The target is the probable nicotinate-nucleotide adenylyltransferase of Acholeplasma laidlawii.

Target sequence: MVLVYGGSFNPPTIAHEAIIHKLHEEFKPKKILIVPTGNYFSWKTDLIDFEHRFKMVELMTQHLDYVEISRLENTKAFLGSYHTLNELSKRYDDLYFVVGADHIKTLDQWKDYKKLIENYKFILLTRNNYTFDDDLLSKLGLKYEKMMFQSDISSSEIRKNLNQNLDKLNLNVKTYILENKLYEEVKV

Starting minibinder sequence: MSLLERYKEISDKAEDDDSGGQFEAAWVAMRQLLRDAKAEYPPAERRAVVAIYRRSYPDDTEIQ

A model of the two together, with the target as the first chain:
């Protein structure tokens, strides 16, 4: 079992860290592959460079022997989740895609979704009072496991109000952010 | 609300989602927004946002 967990990690938070720990605790995977996204939205000035996001994830996870971080999505264009999993399948077997359960509603509109669900399994992250649409899951024919996770932490709130949210960051990530002057508020 | 502001809200929501699959869901939402925009926005405004969309999704031939 190898889990694929994607995200922006802008910045990575203690919620991301908690998800990684819980995935390991619940499923005992051989590896968790963290796949930070590229800068797909080039007009956004608040999405910092991929290399900073990669380094912060590395600092947060460097002592976890079951974590590997991929550069595969360090691209200017979003190529789709099937493409990512297909490339990773060249090196890893028994891949599970970690997905928020609320995103499954549009899965049949995703790029190459039939190949995605035919070739790969899923871990569905559920939060708060989310109710599974069992009819949709059955119709799609997903092979999946469930994991509940709740958090009020928001990376965008941290970016807007860094100094009020430092306790939402891993200590090594916080140090890196402050030393590199990332997410500094613009004074007018 | 301008079309670009609506487009940016979708991208911001995707970047703030820590659960995986958020960029696929964002792509679906952005495509629908641009389809609906033909009836809702001036053509010049729509063309400007489609150009931005093409930088992220250069192979999507269904959005014109």
């Amino acid at each position: 079992m190898v889990l694929v967990y994607g995200g922006s990690f802008n910045p990575p938070t203690i919620a991301h860290e908690a998800i990684i720990h819980k995935l390991h605790e619940e499923f005992k995977p051989k590896k968790i592959l963290i796949v930070p996204t590229g800068n797909y939205f080039s007009w956004k000035t608040d999405l910092i460079d991929f290399e900073h996001r990669f380094k912060m994830v590395e600092l947060m996870t460097q002592h976890l022997d079951y974590v590997e971080i991929s550069r595969l999505e360090n691209t200017k264009a979003f190529l789709g989740s099937y493409h990512t999993l297909n490339e990773l399948s060249k090196r890893y077997d028994d891949l599970y895609f970690v997905v928020g359960a609320d995103h499954i509603k549009t899965l049949d509109q995703w790029k190459d979704y039939k190949k995605l669900i035919e070739n790969y399994k899923f871990i569905l992250l559920t939060r708060n009072n989310y109710t599974f649409d069992d009819d949709l899951l059955s119709k799609l024919g997903l092979k999946y496991e469930k994991m509940m996770f709740q958090s009020d932490i928001s990376s965008s709130e941290i970016r807007k109000n860094l100094n009020q949210n430092l306790d939402k960051l891993n200590l090594n990530v916080k140090t890196y952010i402050l030393e590199n002057k990332l997410y500094e508020e613009v004074k007018v | 609300m301008s079309l670009l502001e609506r487009y940016k809200e979708i991208s911001d929501k995707a970047e703030d989602d820590d659960s995986g699959g958020q960029f696929e869901a964002a792509w679906v939402a952005m495509r629908q927004l641009l389809r609906d925009a033909k009836a809702e926005y001036p053509p010049a405004e729509r063309r400007a946002v489609v150009a931005i969309y093409r930088r992220s999704y250069p192979d999507d031939t269904e959005i014109q």

All structures and outcomes described here are computed predictions, not measurements.

## Round 1: S11L and S19I

Together, S11L and S19I leave the predicted stability of the complex essentially unchanged. In the binder's first helix, L11 keeps the serine's contact with target F41 and also reaches W43 and K44. In the following loop, I19 lies against target V99, G100 and L125 but gives up the serine's hydrogen bonds to G100 and R127. Added nonpolar contact may offset lost polar contact, although the changes are not tested separately. The starting design remains the incumbent, the best design so far.

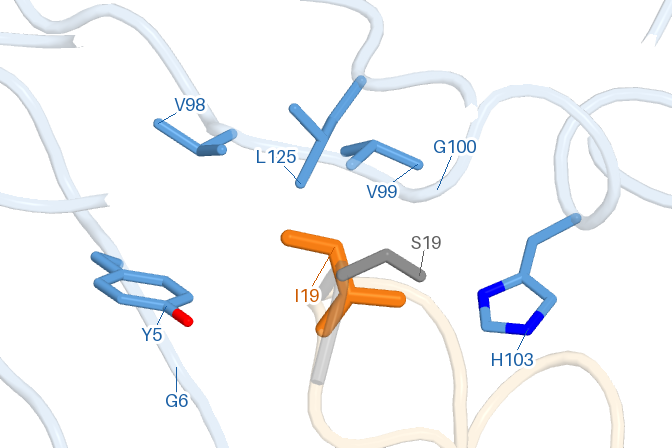
S19I near target V99, G100 and L125, with the old side chain in gray, the new one in orange and target residues in blue. Dashes in these pictures mark polar contacts in a single prediction; the text counts only contacts that most of the models share.

## Round 2: G20Q

In the presence of G20Q, modelled binding appears unaffected. This loop position keeps its backbone hydrogen bond to target G100, and the glutamine adds a hydrogen bond to Y5 and contact with V99. Binder D16 meanwhile loses hydrogen bonds to target S154 and the S156 backbone. There seems to be room for a side chain here, but no net benefit, and the glycine stays.

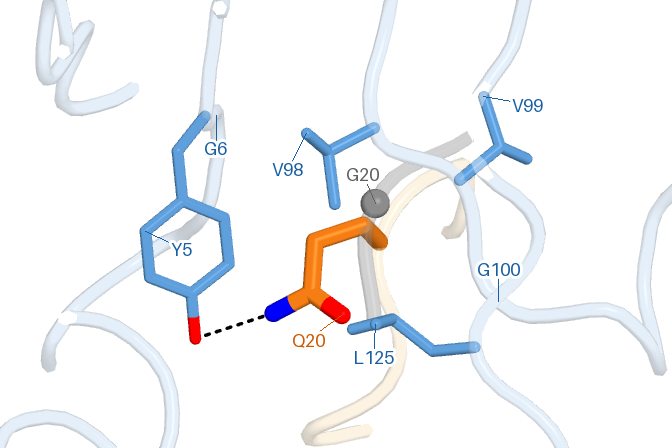
G20Q with target Y5, V99 and G100.

## Round 3: E24W

The prediction for E24W is, in short, far worse. In the second helix, binder E24 sits against target F78 and W110 and hydrogen bonds to both the side chain and backbone of S81. Tryptophan keeps the aromatic neighbours and reaches G80 and K111, but loses the bond to the backbone. A bulky indole probably cannot replace a carboxylate as an acceptor at this site. Binder D17 also loses its salt bridge to target R127, and the change is dropped.

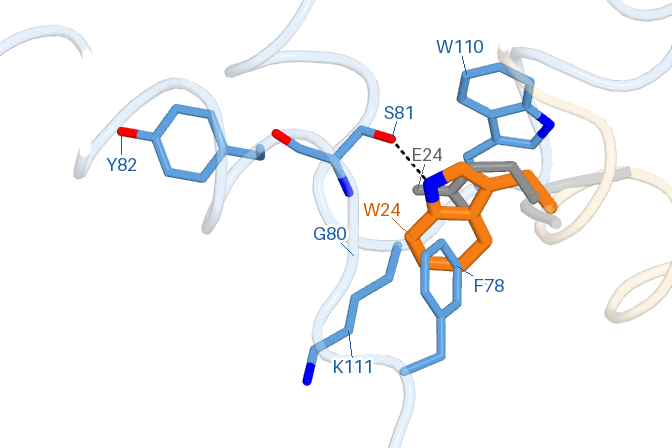
E24W among target F78, S81, W110 and K111.

## Round 4: D18E

D18E registers as probably neutral for predicted affinity. Like the aspartate, the longer acid rests against target H16 and bonds to Y5 through its backbone, which may explain the tolerance at this loop position. Its binder neighbour D17 loses the salt bridge to target R127 without evident cost. The incumbent stands.

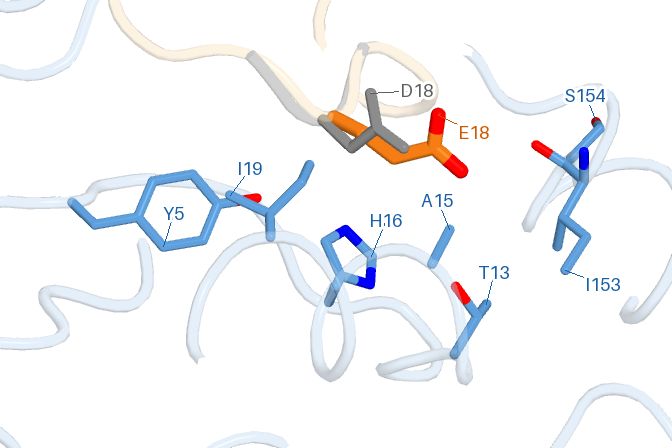
D18E beside target Y5 and H16.

## Round 5: G21F

The G21F variant is predicted to bind more weakly than the incumbent. Binder G21, at the end of the loop, only grazes the target around F97, V98 and V99. Phenylalanine makes fuller contact with F97, but the adjacent binder G20 loses its backbone hydrogen bond to target G100. Accommodating the ring plausibly displaces the loop, and G21 is retained.

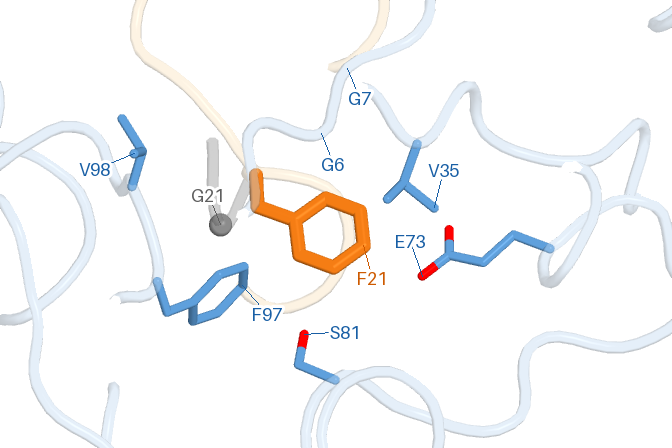
G21F with target G6, G7, F97 and V98.

## Round 6: V28Y

V28Y destabilizes the modelled complex and is not kept. From the second helix, both valine and tyrosine touch target T106 and Q109. The larger residue finds no new partner, but the contacts do not otherwise explain the loss.

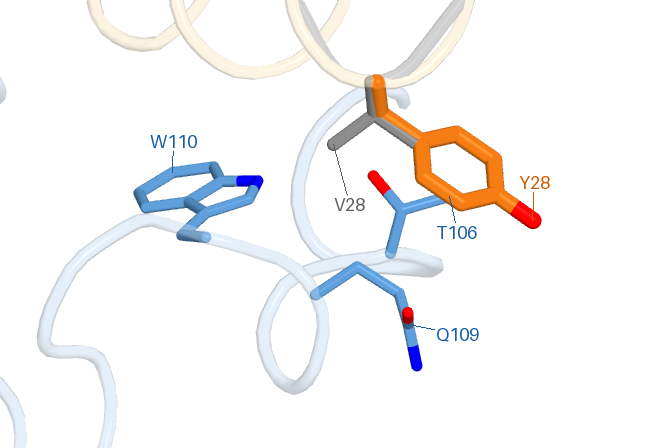
V28Y near target T106, Q109 and W110.

## Round 7: D18E and Q22S

With D18E and Q22S present, predicted binding appears much the same. Binder E18 preserves the contacts with target Y5 and H16 and this time forms a salt bridge with R127. At the start of the second helix, S22 still touches target H103, suggesting that this contact does not need the length of glutamine. Neither change is carried forward.

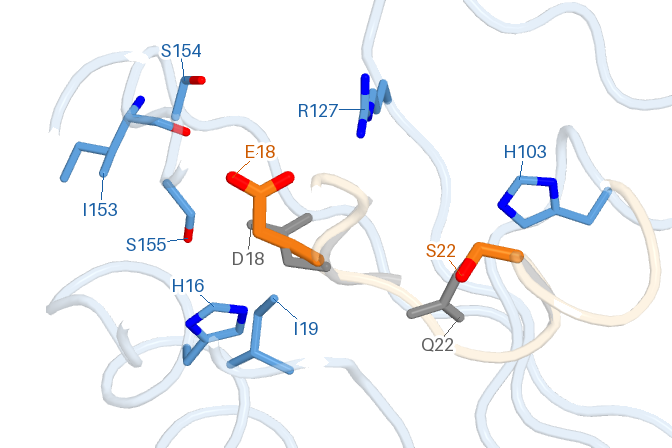
D18E and Q22S with target H16, H103 and R127.

## Round 8: E15V

In a word, the prediction for E15V is better. At the end of the first helix, binder E15 forms a salt bridge with target K44 but also lies near the like charge of D46. Valine keeps contact with K44 and L47, adds F41 and makes a backbone hydrogen bond to S8. A compact hydrophobic residue probably suits this patch because it meets nonpolar surface without repelling D46. Binder D16 also gains a salt bridge to target R159. This variant becomes the incumbent.

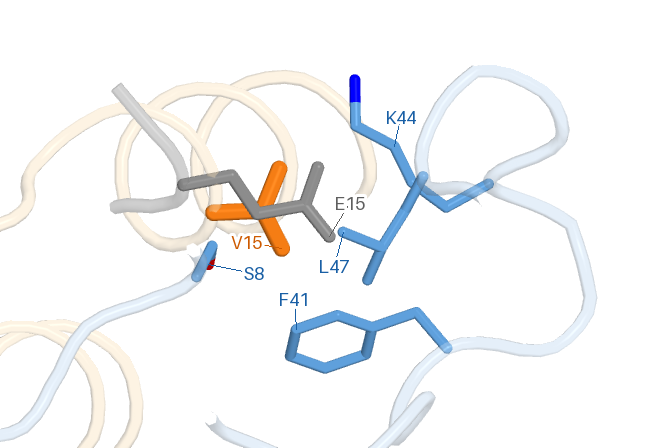
E15V among target S8, F41, K44 and L47.

## Round 9: Y7M

Y7M probably has no effect on computed affinity. Methionine takes over the tyrosine's contact from the first helix to target W43, which binder M30 now touches as well, so an aromatic ring seems dispensable here. The salt bridge between binder D12 and target K44 disappears with no net penalty. Y7 stays.

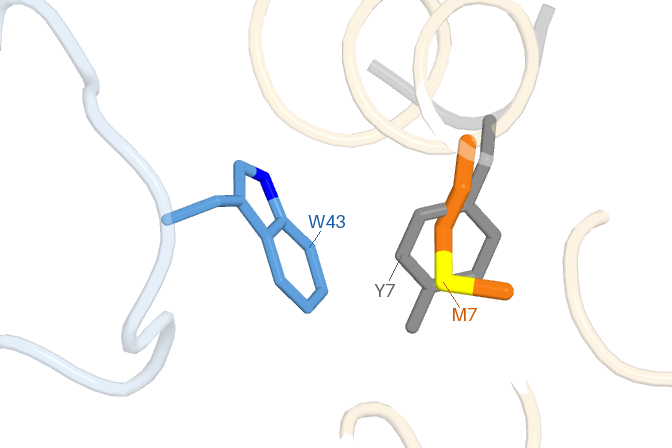
Y7M beside target W43.

## Round 10: S56M

The S56M variant is expected to bind about as strongly as the incumbent. In the third helix, methionine exchanges the serine's hydrogen bond to the backbone of target Y40 for packing against that residue. Contact with F41 and the backbone bond to F78 both persist. The trade appears even, and the incumbent is unchanged.

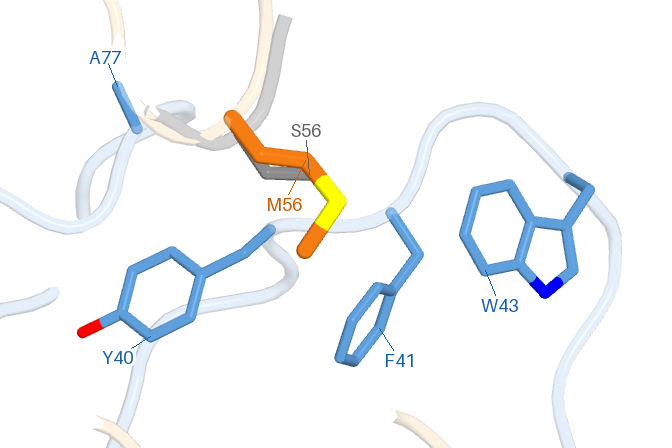
S56M with target Y40, F41 and W43.

## Round 11: D18G

D18G is predicted to destabilize the complex. In the incumbent, binder D18 nestles against target G7, S8 and H16, hydrogen bonding to H16 and to the backbone of S8 and F9. Glycine retains only the backbone bond to Y5. Since glutamate is tolerated in the starting design, the likely cause is the loss of an acidic side chain able to fill this polar site, perhaps compounded by a more flexible loop. D18 is kept.

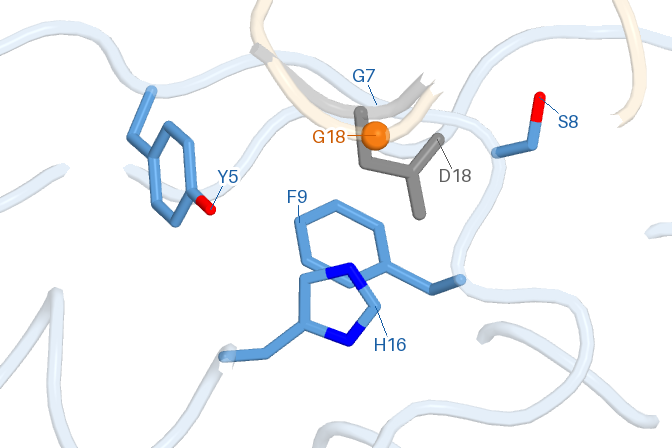
D18G near target Y5, S8, F9 and H16.

## Round 12: E24D

In the presence of E24D, modelled binding appears enhanced. Aspartate keeps the contacts with target F78 and W110 and the hydrogen bonds to S81, while giving up the glutamate's bond to the K111 backbone. Binder V28 gains contact with target W110. The shorter acid may let the second helix settle closer while still satisfying S81. E24D joins E15V in the new incumbent.

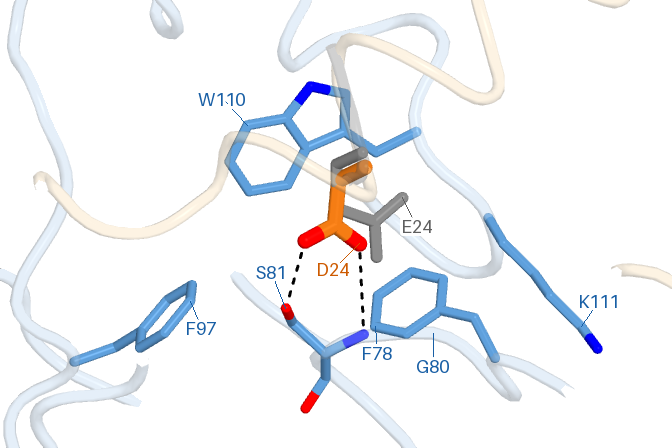
E24D among target F78, S81, W110 and K111.

## Round 13: V15K and G20L

For V15K with G20L, the computed verdict is worse. Binder K15 forms a salt bridge with target D46 but abandons the valine's contacts with S8, F41, K44 and L47. Binder L20 loses the backbone bond to target G100 and instead meets F78, T84 and F97. The loop appears to shift, since binder D18 loses its bond to target Y5 and approaches the like charge of D102. Neither change can be blamed alone, and both are dropped.

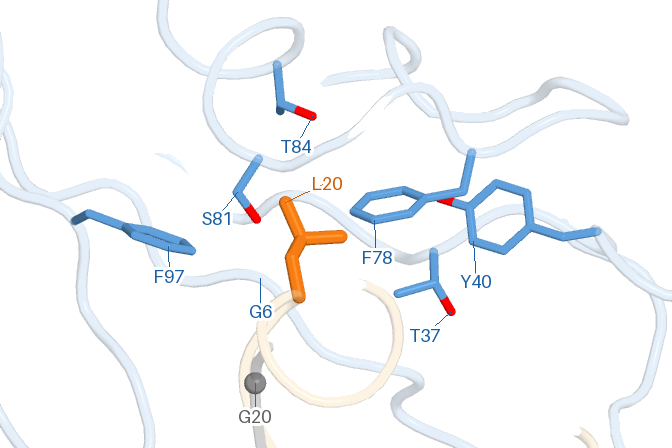
G20L near target F78, T84 and F97, with the old binder superimposed on the new pose.

## Round 14: R55E

R55E registers as a probably silent change in predicted affinity. In the third helix, binder R55 makes only glancing contact with target S42 and K76, whereas glutamate hydrogen bonds to S42. Such a peripheral bond may be worth little in competition with water. The incumbent stands.

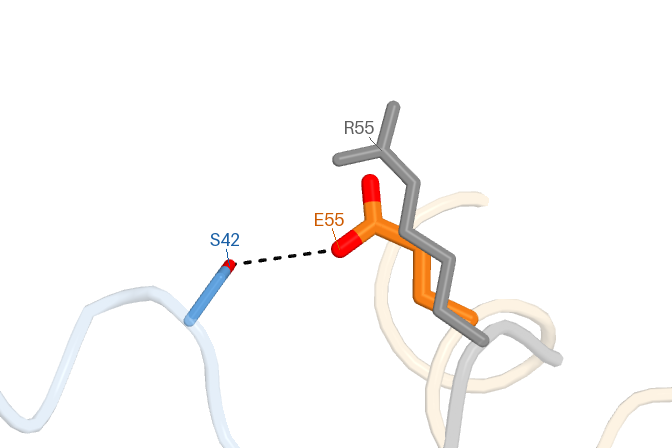
R55E beside target S42.

## Round 15: D24W

The D24W variant is predicted to bind far more weakly than the incumbent. As in round 3, tryptophan touches target F78, G80, W110 and K111 and bonds to S81, but lacks the hydrogen bond to the S81 backbone. Binder Q22 also loses contact with target H103. The same outcome against either acid suggests that broader contact cannot compensate for a poor polar and steric fit. D24 stays.

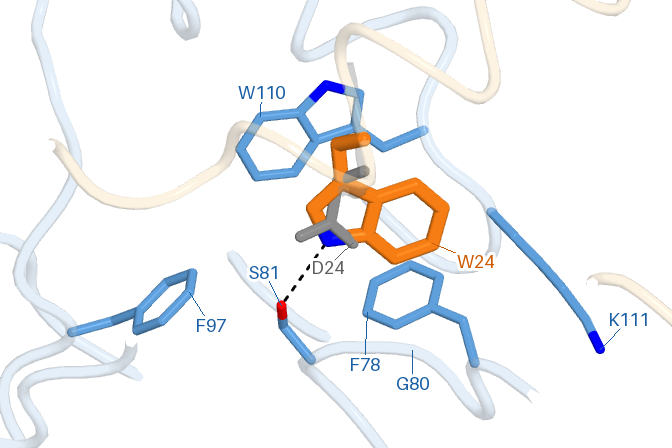
D24W with target F78, G80, S81 and W110.

## Round 16: S11F and D59Q

S11F and D59Q together leave the modelled complex about as stable as before. Binder F11 touches target F41 and T45 but loses the serine's hydrogen bond and contact with W43, while binder V15 parts from target F41 and K44. The ring seems to redistribute contact along the first helix. In the loop after the third helix, Q59 only brushes target L79 and K111. Neither change is retained.

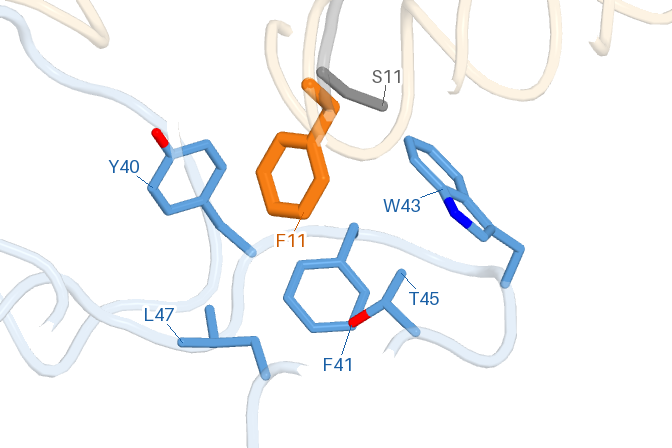
S11F near target F41, W43 and T45.

## Round 17: D59M

With D59M present, predicted binding appears unaffected. Where the aspartate scarcely reaches target K111, methionine lies against both K111 and L79, and binder P58 also gains contact with L79. These additions may be too exposed, or the loop too mobile, for them to count. The incumbent is unchanged.

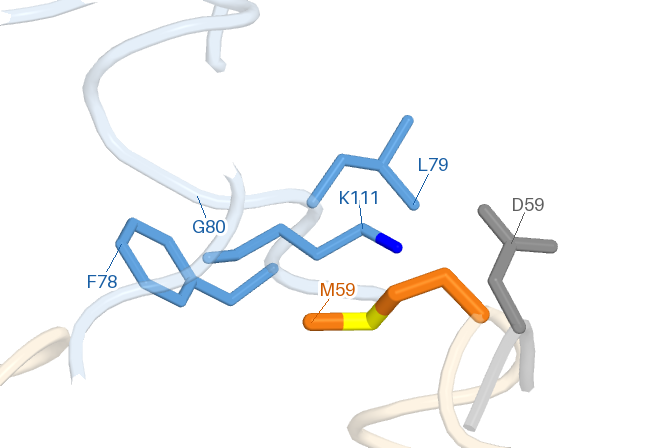
D59M beside target L79 and K111.

## Round 18: W27F and M30H

The prediction for W27F with M30H is, in a word, better. Both lie in the second helix, where F27 keeps the tryptophan's contact with target K111 but not W110, and H30 touches target F41 as the methionine does. Binder R31 gains a hydrogen bond to the backbone of target Q109, while binder S11 loses its bond to target W43. The helix may seat more favorably, but the contacts offer no clear explanation and neither change can be credited alone. Both are carried forward.

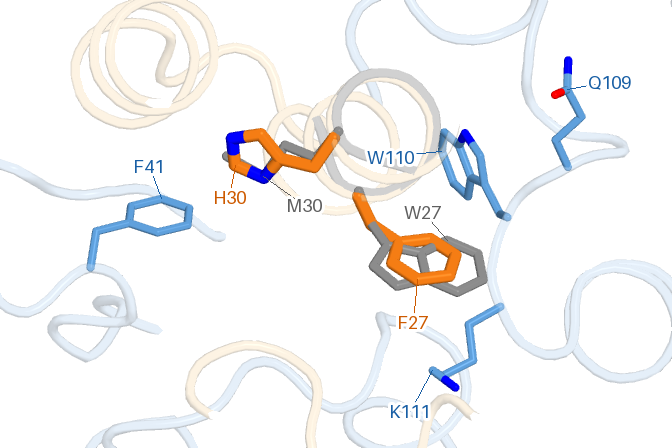
W27F and M30H with target F41, Q109, W110 and K111.

## The resulting design

The best design overall combines E15V, E24D, W27F and M30H. It ranks far above the starting design in the predictions, and its interface is modelled with confidence.

Final sequence: MSLLERYKEISDKAVDDDSGGQFDAAFVAHRQLLRDAKAEYPPAERRAVVAIYRRSYPDDTEIQ

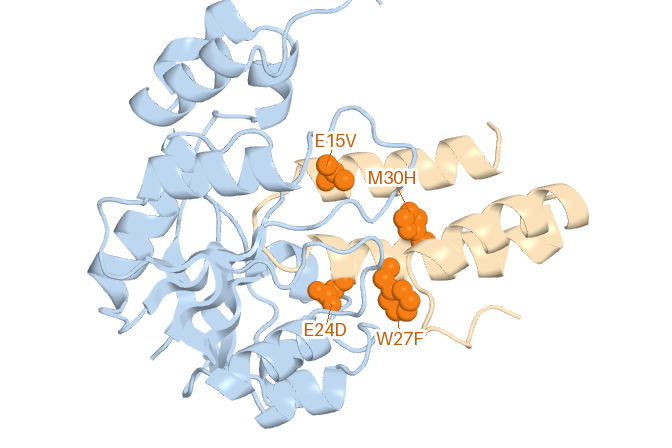
The whole final complex, with the target in pale blue, the binder in pale orange and side chains that differ from the start as orange spheres.

## What the target wants from a binder

The predictions favor a short acid at binder position 24, hydrogen bonded to target S81 beside F78 and W110. Aspartate outperforms glutamate, and tryptophan is the most damaging change tried. At binder position 15 they favor a small hydrophobic residue, valine, against target F41 and L47. Glutamate does less well there, as does lysine when paired with G20L.

In the binder's first loop, the models prefer an acid to glycine at position 18, near target H16, and glycine to phenylalanine at 21. Both variants that break the backbone bond between binder position 20 and target G100 fare worse, whereas G20Q preserves it and is tolerated. Along the second helix, valine is preferred to tyrosine at 28, and F27 and H30 are favored as a pair. Binder F23 contacts target T37, Y40, F41 and F78 in both the starting and final designs, although its contribution is untested.

The changes tried at binder positions 7, 11, 19, 22, 55, 56 and 59, some only in pairs, make little predicted difference, even when they add contacts. Overall, the predictions favor compact side chains matched to the local polarity, with the loop's backbone bonds intact and no large aromatic rings at positions 21, 24 or 28.